The target is a bacterial transcriptional regulator of the BolA protein family.

Target sequence: MAMQAQEIEDLIRAEFPNAKITITDLAGDGNHYAAEVIDESFKGKNRVQQQRAVYAALKGKMDGSNGELHALALTTKAPD

Starting antibody Fv, with heavy (H:) and light (L:) chains each numbered sequentially: VH: EVQLEQSGAELMKPGASVKISCKATGYDITTYAMEWIKQRPGHSLEWIGEILVRSGKTYYNEKVKGKVTFTADASSNTAYMQLSSLTSEDSAVYYCARRNYLGTYWGQGTTLTVSS VL: DIELTQSPATLSVTPGDSVSLSCRASQSISDLLHWYQQKSHESPRLLIKYADELMSGIPSRFSGSGSGTDFTLSINSVETEDFGVYFCQQIKQSPRTFGGGTKLDIK

Predicted structure:
């Protein structure tokens, strides 16, 4: 049960409505994505805090039938 | 100021359908998700699901599959939850909520009573 | 589904007492847990997000701790406005389940 890039972006944007979000299909296979999420709310947060909030926005949906979170390579940062 | 105003209490018979509204003021509902939560007397809060209003994509708790439908109307800035084939198990207070990393806002709740 | 078990079910105290409310998850949820307060005839109010982050406008007598499966909400010197029901909610995965609640009553 692969999640499409648009659904990943929609879920993240629902949690971070003003974020700049870039989703890349790394292998073109609909199973392995990179996400970059840039949001003002990340100011003053360390990388662990930022990334846990983004993973929570996905509500376990990347965990689908194979239950793996490593299918998403996540980069988070505050805007410059 | 963000506010969510829900429609008034409903008294319904078993087998009927009801549509509960949640009107937003202070923001555009198409920019945020809207969640729905049920609370029966003597029970905890139960997450029903959510609608990503911009895309219309919906996510339902499996327990309510086939019972509940979420919709939204951007022109009236209003989200809706329809419940079908009502039974006494559907008697509860229903809340709409906008919850994200930036903050939380809840509607005042809509009491639904289903009795014969 | 991830089950959340809250204890005690009811806690009777006198204003000025300090209390701790427990929430235990059926599997690790990291720190992905929110705490809500619900007063009689009101909508729930988010007190603490991500186990320990106090929401703006919530008195500093409230605090949260825990990670993994065991979480605690603490209220230092309970005030009369604090009586009500407290719920935990996990936000790790759908459905985002709630605990059964702890009712904080005046003794």
């Amino acid at each position: 049960m692969a999640m499409q890039a648009q659904e990943i972006e929609d879920l993240i944007r629902a949690e971070f409505p003003n974020a700049k979000i870039t989703i890349t299909d790394l292998a073109g296979d609909g199973n392995h994505y990179a996400a970059e999420v840039i949001d003002e709310s990340f100011k003053g947060k360390n990388r662990v805090q930022q990334q846990r909030a983004v993973y929570a926005a996905l509500k376990g949906k990347m965990d689908g039938s194979n239950g793996e979170l490593h299918a998403l390579a996540l980069t988070t940062k505050a805007p410059d | 100021e963000v506010q969510l105003e829900q429609s008034g209490a409903e008294l319904m018979k078993p087998g009927a359908s009801v549509k509960i509204s949640c009107k937003a003021t202070g923001y555009d509902i198409t920019t945020y998700a809207m969640e729905w939560i049920k609370q029966r007397p003597g029970h905890s809060l139960e997450w029903i699901g959510e609608i990503l209003v911009r895309s219309g994509k919906t996510y339902y708790n499996e327990k309510v599959k086939g019972k509940v439908t979420f919709t939204a109307d951007a022109s009236s800035n209003t989200a809706y939850m329809q419940l079908s084939s009502l039974t006494s198990e559907d008697s509860a207070v229903y809340y709409c909520a906008r919850r994200n990393y930036l903050g939380t806002y809840w509607g005042q709740g809509t009491t639904l009573t289903v009795s014969s | 589904d991830i089950e959340l078990t809250q204890s005690p079910a009811t806690l009777s105290v006198t204003p000025g007492d300090s209390v701790s409310l427990s929430c235990r998850a059926s599997q690790s949820i990291s720190d992905l847990l929110h705490w809500y307060q619900q007063k009689s005839h009101e909508s729930p109010r988010l007190l603490i997000k991500y186990a320990d982050e106090l929401m703006s406008g919530i008195p500093s007598r409230f605090s949260g701790s825990g990670s993994g499966t065991d979480f605690t909400l603490s209220i230092n010197s309970v005030e009369t406005e604090d009586f009500g029901v407290y719920f935990c909610q996990q936000i790790k995965q759908s459905p985002r389940t709630f605990g059964g609640g702890t009712k904080l009553d005046i003794k």

Every structure and effect described here is a model's prediction, and binding has not been measured.

What happens on changing H:Leu52 to Arg, H:Lys57 to Tyr, L:Asp31 to Tyr and L:Gln93 to Asp?

Prediction: The variant is far inferior by the score, and no reliable complex emerges. It gives up two salt bridges, H:Lys57 with target Glu7 and L:Asp31 with target Arg52, which neutral tyrosines cannot supply.

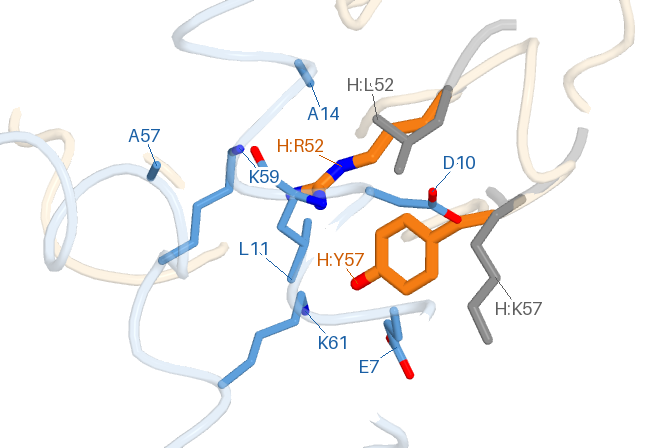
H:Leu52 to Arg and H:Lys57 to Tyr, overlaid on the earlier pose near target Glu7, Asp10 and Leu11, with old side chains gray, new ones orange and target residues blue. Each close-up shows one of several predicted models, with close polar atoms joined by dashes; a bond that most other predictions lack is treated as absent in the text.

How about H:Glu50 to Gln, H:Leu52 to Phe, H:Tyr101 to Lys and L:Lys92 to Trp?

Prediction: Affinity is expected to fall sharply, and the pose is uncertain. In the starting design, H:Glu50 pairs with target Lys59, while H:Tyr101 in CDR-H3 lies against target Glu15, Phe16, Ser41 and Ala53. Losing the charge or the ring could be responsible.

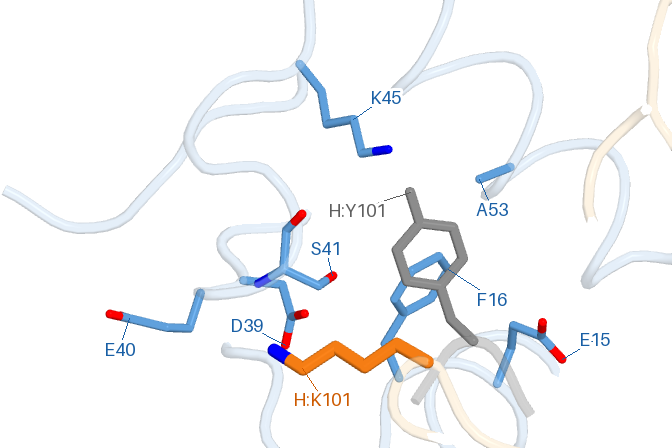
H:Tyr101 to Lys, overlaid on the earlier pose near target Glu15, Phe16 and Lys45.

What does H:Leu52 to Arg do alone?

Prediction: It is inferior by the score, with no dependable pose. This CDR-H2 leucine rests on target Asp10 and Leu11. Despite the nearby acid, a long, charged arginine probably fits less well than a compact hydrophobic group.

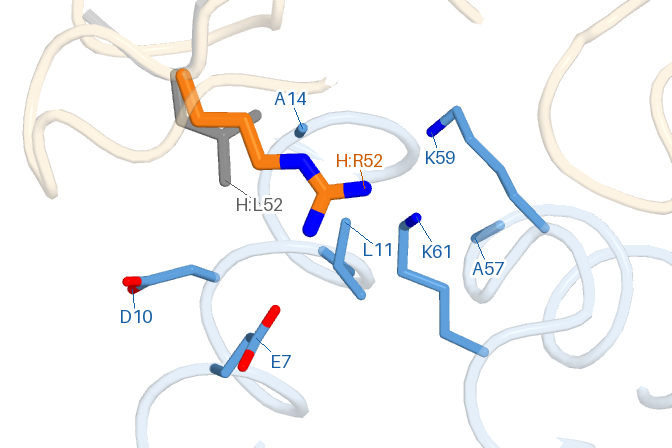
H:Leu52 to Arg, overlaid on the earlier pose near target Asp10 and Leu11.

What follows from H:Glu50 to Pro, L:Asp31 to Asn, L:Tyr50 to Val and L:Ser94 to Gln?

Prediction: These are expected to reduce affinity greatly, and the model cannot place the antibody with confidence. The acids pairing with target Lys59 and Arg52 disappear, as does the ring against target Ala53. Proline may also distort the backbone.

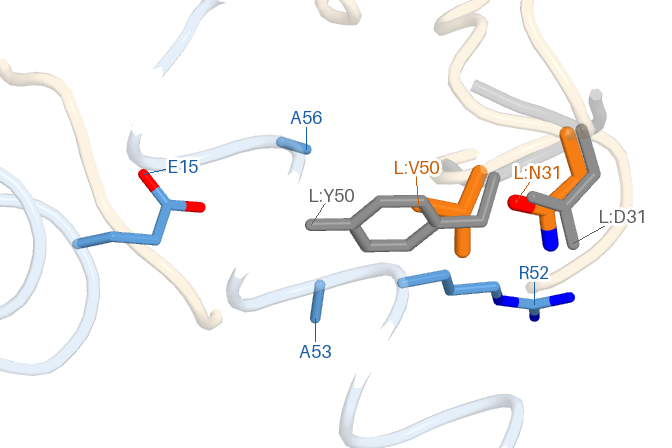
L:Tyr50 to Val and L:Asp31 to Asn, overlaid on the earlier pose near target Arg52 and Ala53.

What is the effect of H:Arg54 to Ala with H:Leu102 to Pro?

Prediction: The pair is far inferior by the score and yields no trustworthy pose. Both original residues only graze the target, so contacts explain little. Proline might reshape CDR-H3 beside H:Tyr101.

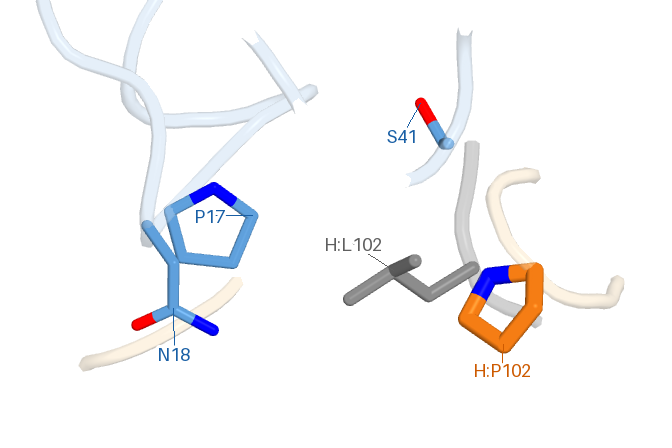
H:Leu102 to Pro, with target Pro17, Asn18 and Ser41.

How does the design respond to H:Leu52 to Thr, H:Ser55 to Asp, L:Tyr50 to Asp and L:Ser94 to Arg?

Prediction: A large loss of affinity is expected, with the binding mode unresolved. Like charges may contribute, since the old pose would put H:Asp55 near target Asp10 and L:Arg94 near target Lys59.

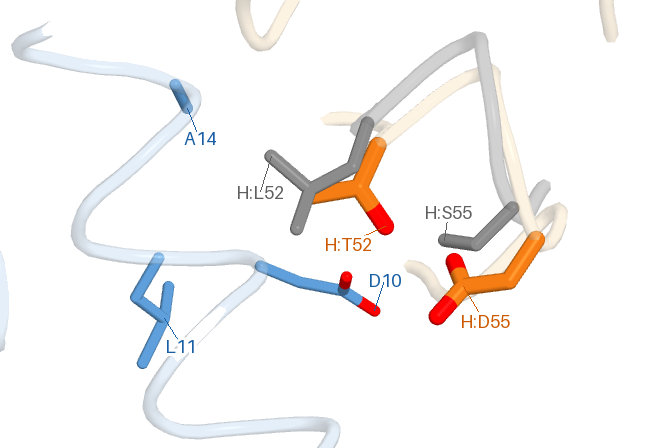
H:Leu52 to Thr and H:Ser55 to Asp, overlaid on the earlier pose near target Asp10 and Leu11.

What comes of H:Ser55 to Thr with H:Tyr101 to Phe?

Prediction: The score is about level, so neither is kept. H:Thr55 makes fuller contact with target Asp10. H:Phe101 loses the hydrogen bonds to target Glu15 and Lys45 but still sits against Phe16, Ser41 and Ala53, suggesting that the ring matters more than the hydroxyl.

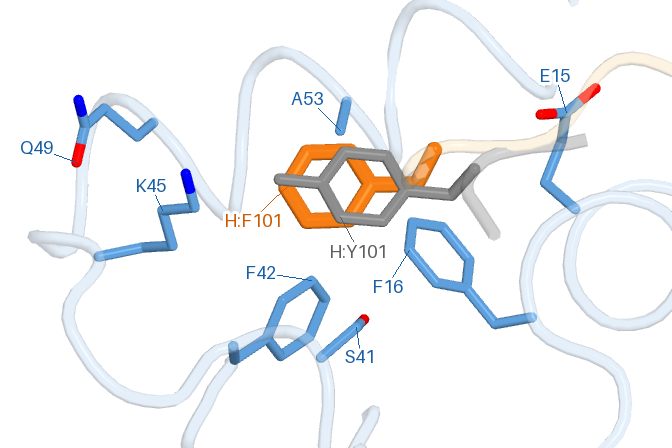
H:Tyr101 to Phe, with target Glu15, Phe16, Lys45 and Ala53.

And H:Leu52 to Lys, H:Tyr59 to Glu, H:Tyr101 to His and L:Asp31 to Glu?

Prediction: By the score this variant is much inferior, and its pose is unreliable. Charged or polar groups replace three side chains that cover target surface, including Leu11 and Phe16, plausibly at the cost of hydrophobic contact.

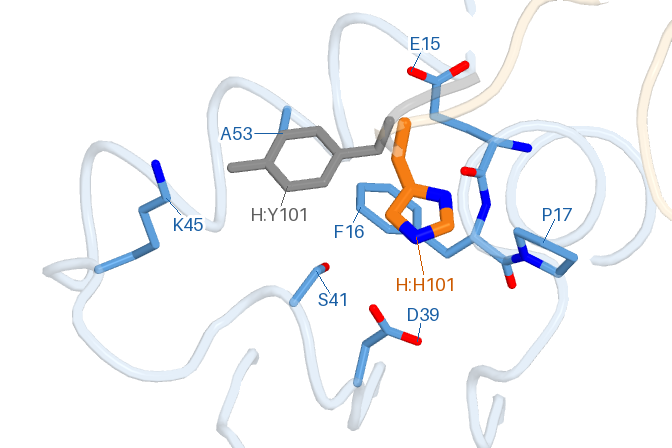
H:Tyr101 to His, overlaid on the earlier pose near target Glu15 and Phe16.

Where do H:Ala33 to Phe and L:Tyr50 to Leu lead?

Prediction: They are expected to enhance affinity, and this variant displaces the starting design as the running best. In CDR-H1, alanine only brushed target Ala14, whereas phenylalanine reaches Leu11, Ala14 and Lys59. L:Leu50 gives up the contact with target Ala53. Filling space with the new ring is the likelier benefit, though it is not tested alone.

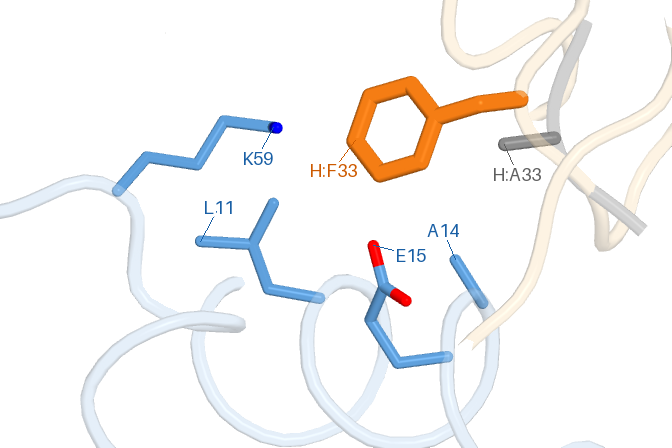
H:Ala33 to Phe, with target Leu11, Ala14 and Lys59.

What about H:Thr31 to Ile, H:Tyr101 to Thr, H:Leu102 to Ala and L:Lys92 to Ala?

Prediction: The variant is inferior to the running best by the score. H:Thr101 still hydrogen-bonds to the backbone of target Glu15 but falls short of Ser41 and Ala53, and H:Ala102 also loses Ser41. The smaller side chains probably leave this patch underfilled.

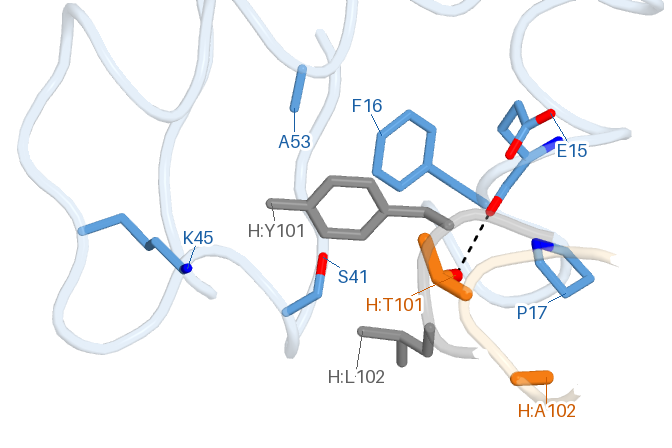
H:Tyr101 to Thr and H:Leu102 to Ala, with target Glu15, Phe16, Ser41 and Ala53.

What does L:Arg96 to Asp do?

Prediction: It is expected to reduce affinity. The CDR-L3 arginine sits near the like charge of target Lys59, but also forms a salt bridge with target Glu15. Aspartate makes no lasting target contact, so relieving the repulsion apparently does not repay the loss.

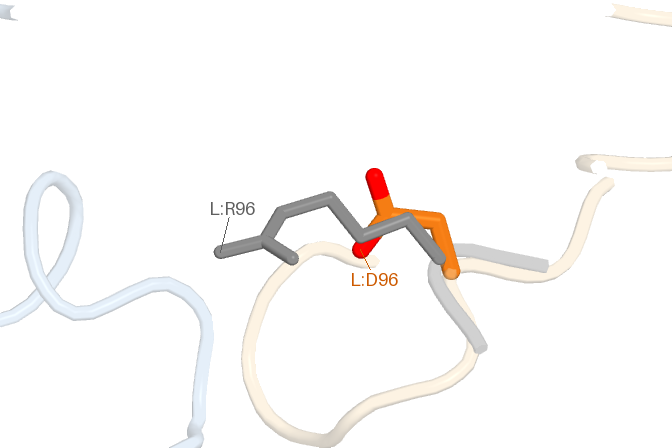
L:Arg96 to Asp, with the old binder overlaid on the new pose and no target residue close enough to draw.

How do H:Asn100 to Ser, H:Leu102 to Ile, L:Lys92 to Ile and L:Gln93 to Glu fare?

Prediction: The variant is superior by the score and becomes the running best. L:Glu93 forms a salt bridge with target Lys59 where glutamine had no stable contact, and H:Glu50 switches from that lysine to target Lys61. H:Ser100 retains the contacts with target Glu15 and Pro17, while H:Ile102 trades Ser41 for Pro17. Better charge matching may help, but no replacement is isolated.

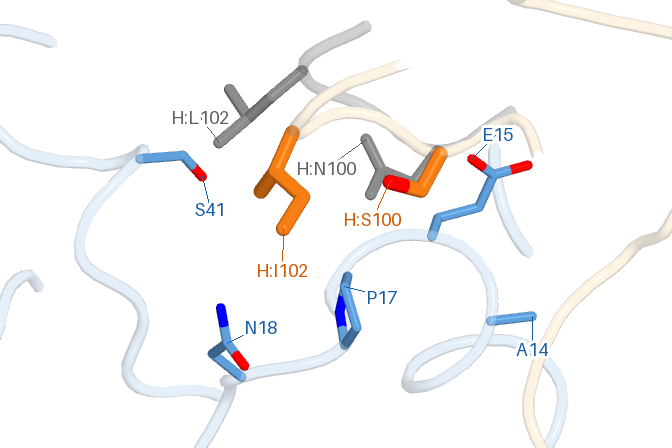
H:Asn100 to Ser and H:Leu102 to Ile, with target Glu15, Pro17 and Ser41.

What results from L:Leu32 to Phe?

Prediction: Lower affinity is expected. This CDR-L1 position moves from target Ala53 to Ala56 and Lys59, and the pose shifts. L:Asp31 exchanges target Lys45 for Arg52, and L:Glu93 loses its salt bridge. In this setting, the ring seems to cost more through rearrangement than it adds.

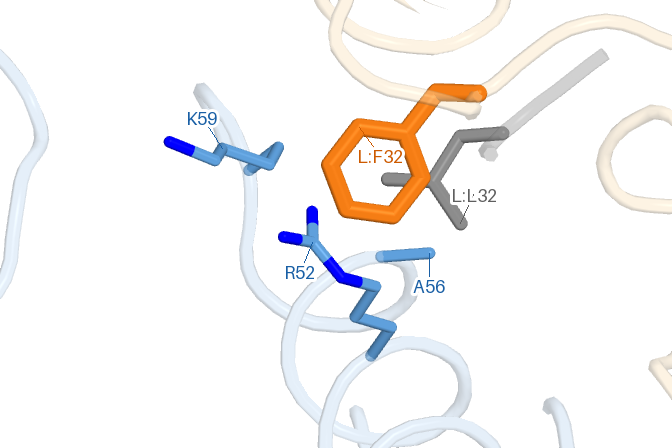
L:Leu32 to Phe near target Arg52, Ala56 and Lys59, with the old binder overlaid on the new pose.

What happens with L:Met55 to Glu?

Prediction: Superior by the score, this is the new running best. Neither side chain in this CDR-L2 position holds a target contact, so the cause is unclear. Elsewhere, H:Thr31 settles against target Arg13 and Pro17, while L:Asp31 loses target Lys45.

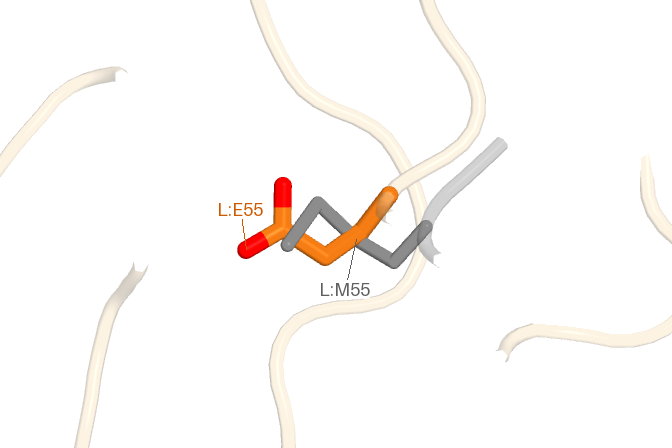
L:Met55 to Glu, with the old binder overlaid on the new pose and no target residue close enough to draw.

What of L:Ile29 to Val together with L:Leu32 to Phe?

Prediction: The pair is expected to enhance affinity and is carried forward. By now L:Leu32 already lies against target Ala56 and Lys59, and phenylalanine adds Tyr55. Position L:29 stays off the target. Since the same ring was unfavorable earlier, its value probably depends on L:Val29, L:Glu55 or both.

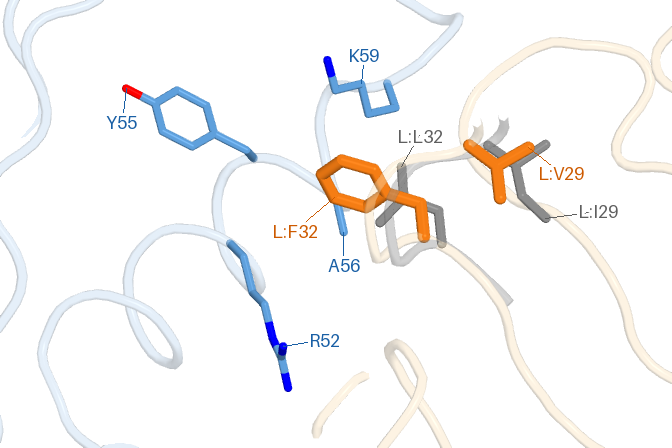
L:Leu32 to Phe and L:Ile29 to Val, with target Tyr55, Ala56 and Lys59.

What does L:Ser30 to Asp bring?

Prediction: Affinity is expected to stay about the same, and the replacement is dropped. Neither residue engages the target, although neighboring L:Asp31 gains contact with target Arg52.

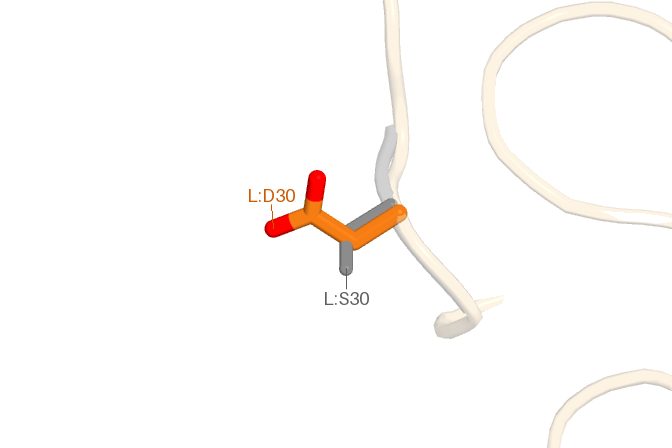
L:Ser30 to Asp, with no target residue close enough to draw.

The overall best combines H:Phe33, H:Ser100, H:Ile102, L:Val29, L:Phe32, L:Leu50, L:Glu55, L:Ile92 and L:Glu93. It is far superior to the start by the score, and its interface is modelled with confidence.

Final sequence: VH: EVQLEQSGAELMKPGASVKISCKATGYDITTYFMEWIKQRPGHSLEWIGEILVRSGKTYYNEKVKGKVTFTADASSNTAYMQLSSLTSEDSAVYYCARRSYIGTYWGQGTTLTVSS VL: DIELTQSPATLSVTPGDSVSLSCRASQSVSDFLHWYQQKSHESPRLLIKLADELESGIPSRFSGSGSGTDFTLSINSVETEDFGVYFCQQIIESPRTFGGGTKLDIK

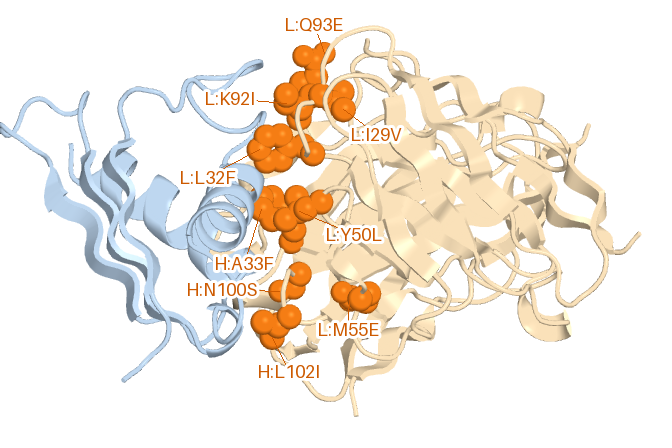
The final complex, with the target pale blue, the binder pale orange and side chains that differ from the start as orange spheres.

The predictions favor aromatic rings at three sites: H:101 against target Phe16, Ser41 and Ala53; H:33 against Leu11 and Ala14; and, with suitable surroundings, L:32 against Tyr55 and Ala56. Leucine suits H:52, and H:Tyr32 and H:Ile102 cover target Pro17. H:Ser100 and H:Tyr101 hydrogen-bond to the target backbone around Glu15.

Acids suit the target's basic residues. In the final model, H:Glu50 pairs with Lys61, while L:Asp31, L:Asp52 and L:Glu53 surround Arg52, the last also reaching Lys45.

The predictions argue against arginine at H:52 and aspartate at L:96. Less directly, since these changes came in groups, they discourage small or charged residues at H:101, proline at H:102, and removing the acids at H:50 and L:31.